Engineering a minibinder against a grass histone-fold protein

A surface that mixes hydrophobic and charged side chains sets a binder two tasks: it must cover the nonpolar groups closely, and it must compensate any charges it strips of water. The largely helical site considered here poses both. It belongs to a transcription factor CBF/NF-Y/archaeal histone domain-containing protein from the grasses (Poaceae), and the sequence shown may be a single domain of that protein.

Target sequence: RRAGAGLAMSEAVGTPESGGAKEQERFLPIANIGRIMRRGVPENGKIAKDAKESIQECVSEFISFITSEASDKCMKEKRKTINGDDLIWSMGTLGFEDYVEPLKLYLKLYREEF

Starting minibinder, 72 residues: MTEEELEATKKRFREEIKENLKKIGEVEAKLAKVKAGEAGDDPLSNAIEYEAQIFTLKLRNGRLNTILAKNA

The two are predicted to dock like this:
Amino acid sequence: RRAGAGLAMSEAVGTPESGGAKEQERFLPIANIGRIMRRGVPENGKIAKDAKESIQECVSEFISFITSEASDKCMKEKRKTINGDDLIWSMGTLGFEDYVEPLKLYLKLYREEF
Amino acid sequence: MTEEELEATKKRFREEIKENLKKIGEVEAKLAKVKAGEAGDDPLSNAIEYEAQIFTLKLRNGRLNTILAKNA
Repeated sequence: RRAGAGLAMSEAVGTPESGGAKEQERFLPIANIGRIMRRGVPENGKIAKDAKESIQECVSEFISFITSEASDKCMKEKRKTINGDDLIWSMGTLGFEDYVEPLKLYLKLYREEF
Repeated sequence: MTEEELEATKKRFREEIKENLKKIGEVEAKLAKVKAGEAGDDPLSNAIEYEAQIFTLKLRNGRLNTILAKNA
């Protein structure tokens, strides 16, 4: 448990640790964040840089949170590769229940096309 | 990791959770002013910024609490 506890604590500590500069460098490119945000604002609306940067950090934290819990489930089931079902389960478990049924539909359609 | 190192890390996490809760409250006050029409030149961008900051801090605390629970 000490080795396992050290690993799990290292994942969390990695986010708030002195390695924060490396974590910040791994944010999604701000241009990509802005392009996605354009879809959700009025055609004549403007998006300030601070808003883009806040969303950038938010998205990174969200992905890390969901992925970490999905990874834990995957490891407990003795699997190495997280799949879409793991991520959907994680979202339901972590309080994002409203996304679960739409994402199940998306995943079903994605798998039927690809 | 030693028992002492583990407990020190848990203490840091609990302190971070408290700091994040304080920050959430501060940003929620700013967001309330935006929603009441009291803030600034760009209420859409300000609302996005403040909502994203609050959500980020809540996600961070969710992760820290999950780790603390799994290592209790």

All structures and effects on binding are computed, not measured. Each design makes one replacement in the binder and is compared with the running best, initially the starting sequence, which has no reliably predicted position on the target.

Design 1. L59W, in the binder's second helix, ranks lower than the start. Tryptophan offers more nonpolar surface than leucine but needs more room. Neither version docks convincingly, so contacts cannot explain the loss.

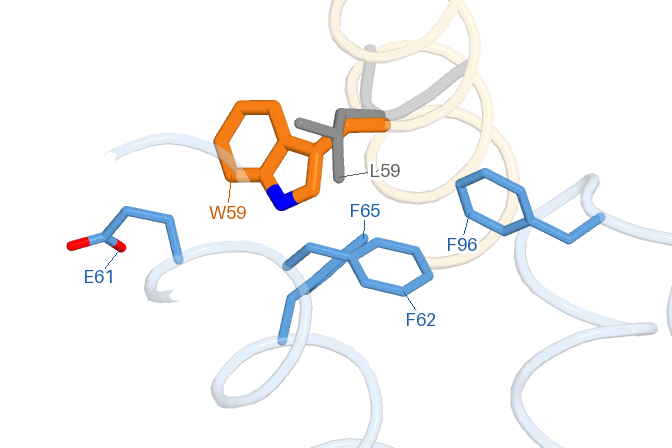
L59W near target E61, F62, F65 and F96, with the old binder laid onto the new pose; the old side chain is gray, the new one orange and target residues blue. The close-ups each come from a single predicted structure, whose polar contacts are dashed; the discussion ignores those that don't recur across predictions.

Design 2. I48D is predicted to be harmful. The binding mode remains uncertain, although trading a hydrophobic side chain for a carboxylate would be costly if this part of helix 2 has to be buried.

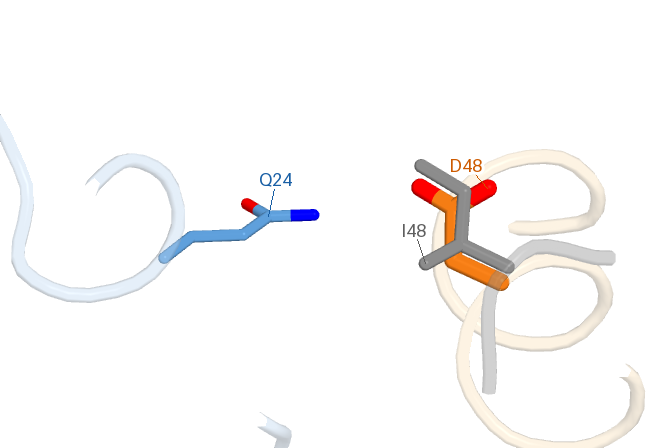
I48D and target Q24, with the old binder superimposed on the new pose.

Design 3. S45E also comes out behind in the prediction. A small hydroxyl side chain in helix 2 becomes longer and negatively charged, but there is no dependable model of the complex to show which change matters.

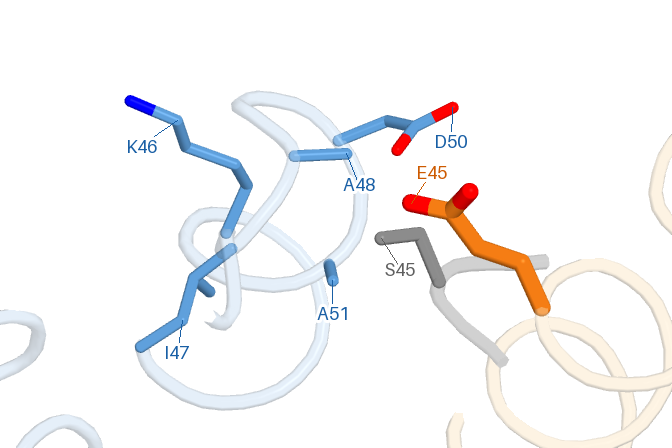
S45E with target K46, I47, A48, D50 and A51.

Design 4. R60Y is expected to reduce affinity. It exchanges a flexible cation in helix 2 for a neutral aromatic ring. The lost charge may be responsible, though the binder's placement is unresolved with either residue.

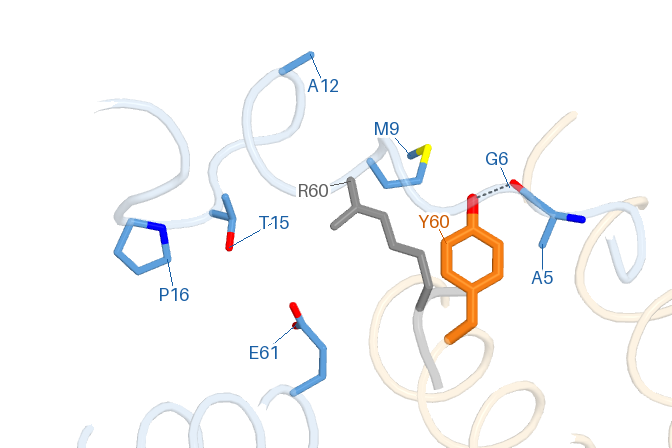
R60Y with target residues including M9, A12 and E61.

Design 5. I48V ranks lower, and the binder still finds no definite position. Valine is hydrophobic but one carbon smaller than isoleucine. Taken with I48D, this suggests that the position benefits from a nonpolar side chain of sufficient reach.

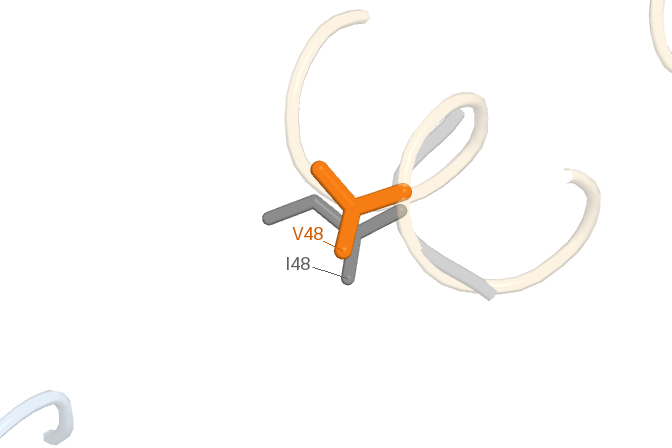
I48V, with the old binder laid onto the new pose and no target residue near enough to draw.

Design 6. With T56W, the prediction falls behind the start. The indole may be too bulky for this spot on helix 2, but neither complex is certain enough to show it. The starting sequence remains the running best.

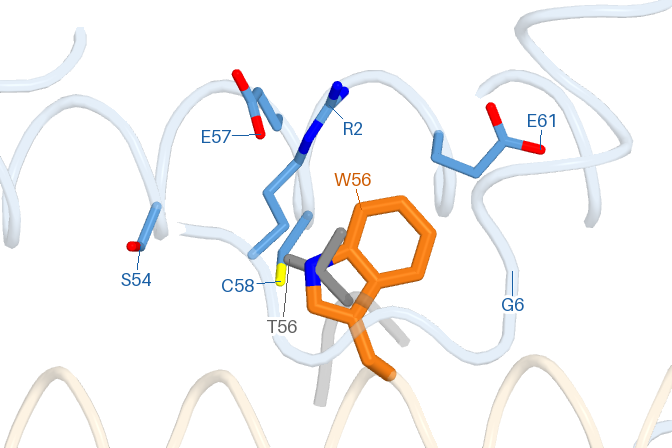
T56W with target residues including S54, E57, C58 and E61.

Design 7. F55M is expected to enhance affinity greatly. The binder now takes a well-defined position, with its M55, on helix 2, resting against target C58. Methionine keeps the nonpolar character of phenylalanine while replacing a rigid ring with a slender, flexible chain, which plausibly lets the helix settle against the target. F55M is carried forward.

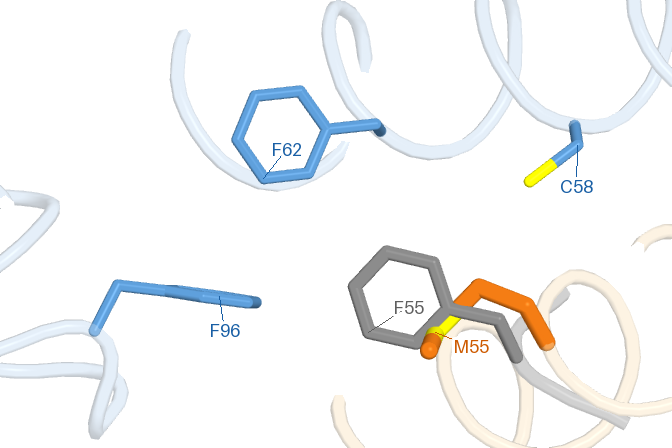
F55M with target C58, F62 and F96.

Design 8. R60H ranks far below the new running best. Binder R60 forms salt bridges with target E57 and E61 and also lies against E61; with histidine, the docking becomes uncertain again. Histidine is shorter and mostly uncharged at neutral pH, so it probably cannot satisfy this pair of acids.

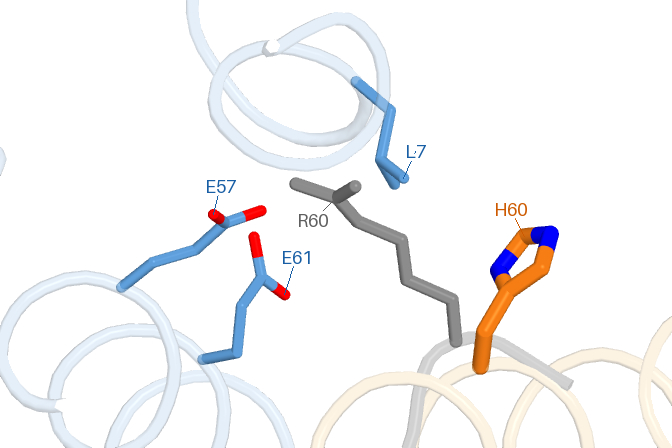
R60H with target L7, E57 and E61.

Design 9. E16Q is predicted to be helpful. Neither glutamate nor glutamine at this helix 1 position holds a steady contact with the target, so contacts do not explain the gain. Removing a negative charge might ease the approach to an acidic surface. E16Q joins F55M in the running best.

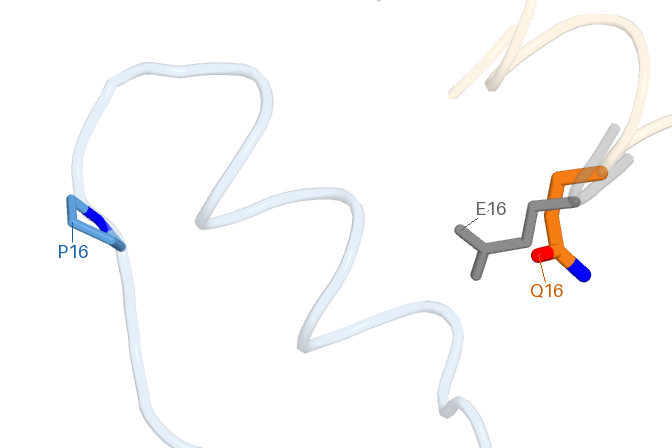
E16Q with target P16.

Design 10. R60Q comes out far behind in the prediction. Glutamine still lies against target E61, but both salt bridges disappear, and binder R63 loses its hydrogen bond to target S64. Tyrosine, histidine and glutamine all fall short here, which suggests that the position needs a positive charge on a long side chain.

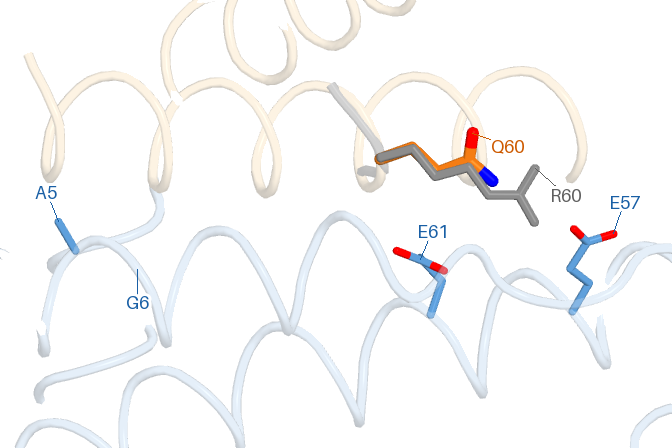
R60Q with target A5, G6, E57 and E61.

Design 11. F13Y ranks about level with the running best. At this stage binder F13, in helix 1, has no consistent partner on the target. Tyrosine only grazes target E17, and the binder shifts position. The added hydroxyl brings no evident benefit, and phenylalanine stays.

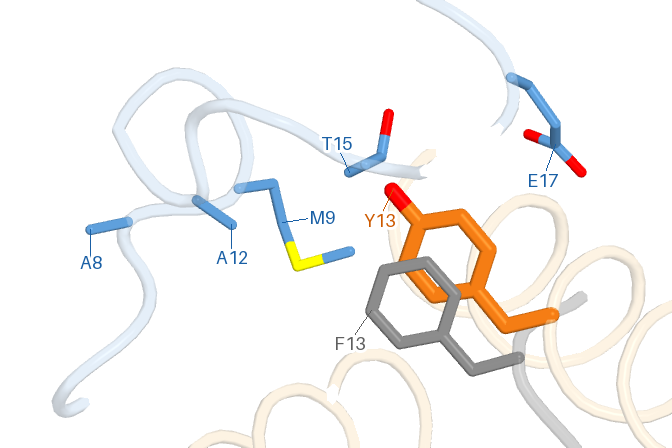
F13Y with target A8, M9, A12, T15 and E17.

Design 12. R12H is predicted to be harmless, but gains nothing and is not kept. Neither side chain maintains contact with the target from this helix 1 position. Compare R60H: the same exchange is costly where arginine has acidic partners on the target.

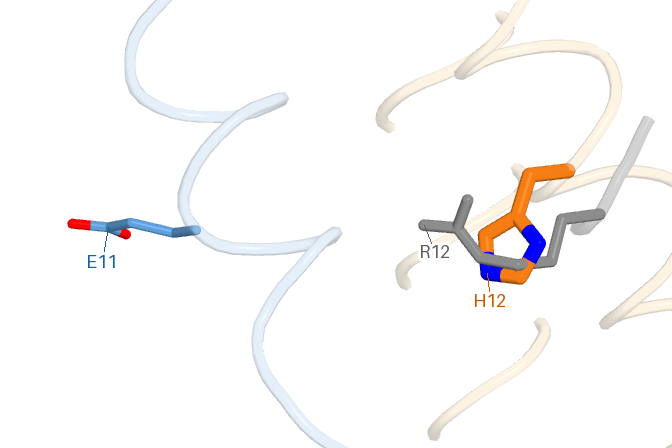
R12H with target E11.

Design 13. A52I is expected to reduce affinity sharply. Binder A52, in helix 2, fits against target S54 and I55, whereas the isoleucine variant cannot be placed reliably. The helices probably approach so closely here that a methyl group fills the space and a branched side chain pushes them apart.

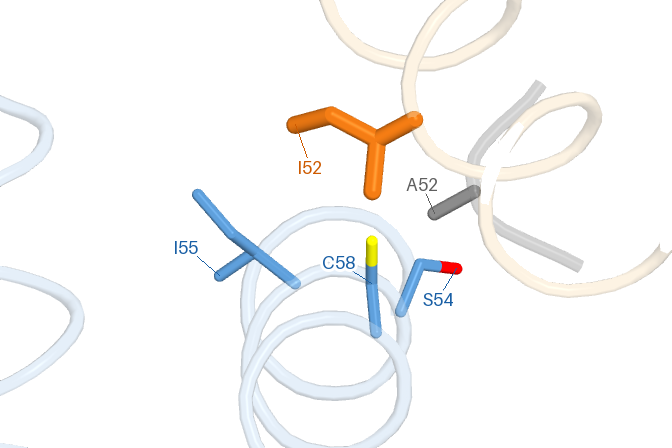
A52I with target S54, I55 and C58.

Design 14. L59R ranks much lower. Binder L59 nestles against target E61, F62 and F65, and arginine leaves no clear binding mode. Despite the nearby glutamate, the two aromatic rings probably make this a poor place to bury a charge. With the earlier L59W result, this points to a hydrophobic residue of moderate size.

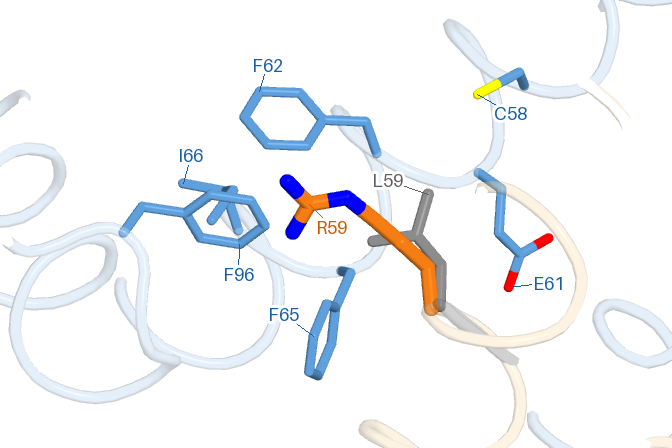
L59R laid onto the earlier design's pose, with target C58, E61, F62, F65, I66 and F96.

Design 15. A29E leaves predicted affinity essentially unchanged. This helix 1 position makes no lasting target contact before or after, so the new carboxylate presumably stays in water. The replacement is not retained.

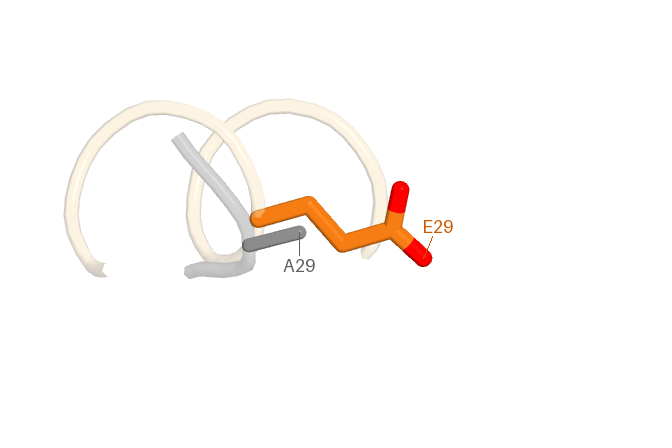
A29E, with no target residue close enough to be shown.

Design 16. T56K is predicted to be very harmful. Binder T56 sits against target E57, so a lysine might seem to offer a salt bridge, yet the complex loses its defined arrangement. Both lysine and tryptophan are much larger than threonine, suggesting that limited space outweighs charge pairing here.

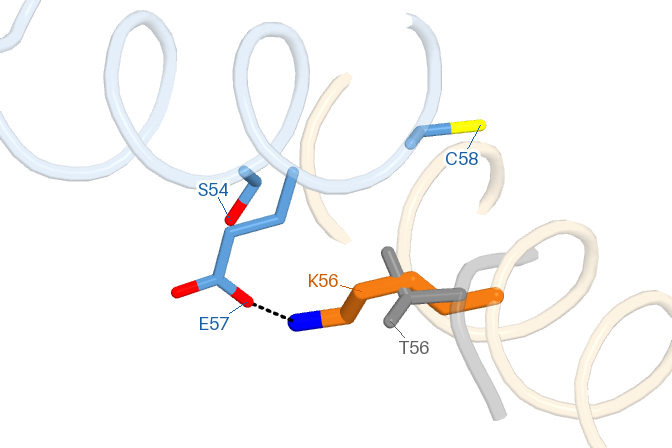
T56K with target S54, E57 and C58.

Design 17. E49K comes out ahead in the prediction. Binder E49, in helix 2, touches target S54 but holds its negative charge close to target D50. Lysine forms a salt bridge with that aspartate and lies along target D50, A51 and S54. Turning repulsion into attraction is the likely source of the gain, and E49K is kept.

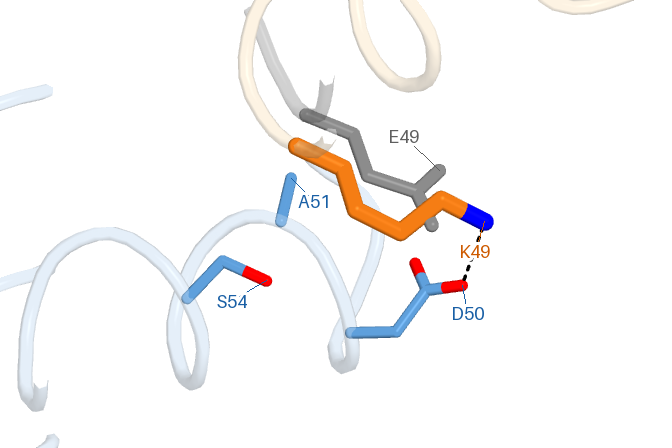
E49K with target D50, A51 and S54.

The best design overall is E16Q/E49K/F55M. It ranks far above the start, and its interface is predicted with confidence.

Final sequence: MTEEELEATKKRFREQIKENLKKIGEVEAKLAKVKAGEAGDDPLSNAIKYEAQIMTLKLRNGRLNTILAKNA

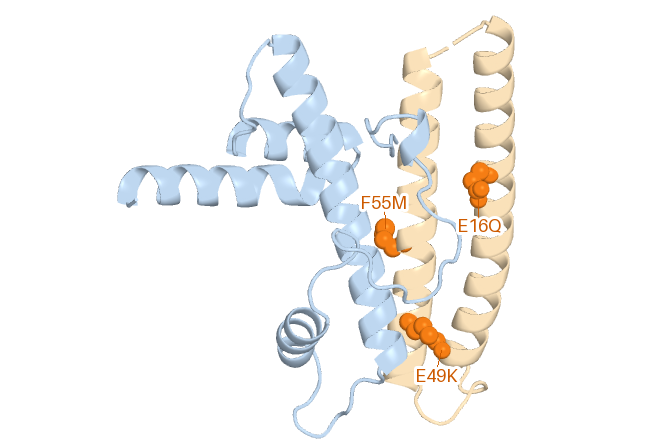
The final complex, with the target pale blue, the binder pale orange and the side chains of E16Q/E49K/F55M as orange spheres.

The predictions favor a binder whose second helix presents a nonpolar stripe of carefully sized side chains. Binder L44 meets target V41, and binder I48 meets target M37, A51 and I55. Further along, the preferred residues are a small alanine at 52, a flexible methionine at 55 against target C58, and a compact threonine at 56. Leucine at 59 covers target F62, F65 and F96. In the final model, binder T9, F13 and I67 add packing around target M9, and binder S45 hydrogen-bonds to the backbone of target A48.

Beside this stripe, the predictions favor long, positive side chains facing the target's acids. Binder K49 pairs with target D50, and binder R60 with target E57 and E61. Binder R63 also reaches target E61, and binder K70 reaches target E69 and D72, although neither is tested by replacement. Away from the direct contacts, glutamine is preferred to glutamate at binder position 16, while 12 and 29 tolerate the changes tried. The binder features to avoid are acids at 45, 48 or 49, a shorter side chain at 48, added bulk at 52 or 56, phenylalanine at 55, tryptophan or arginine at 59, and loss of the arginine at 60.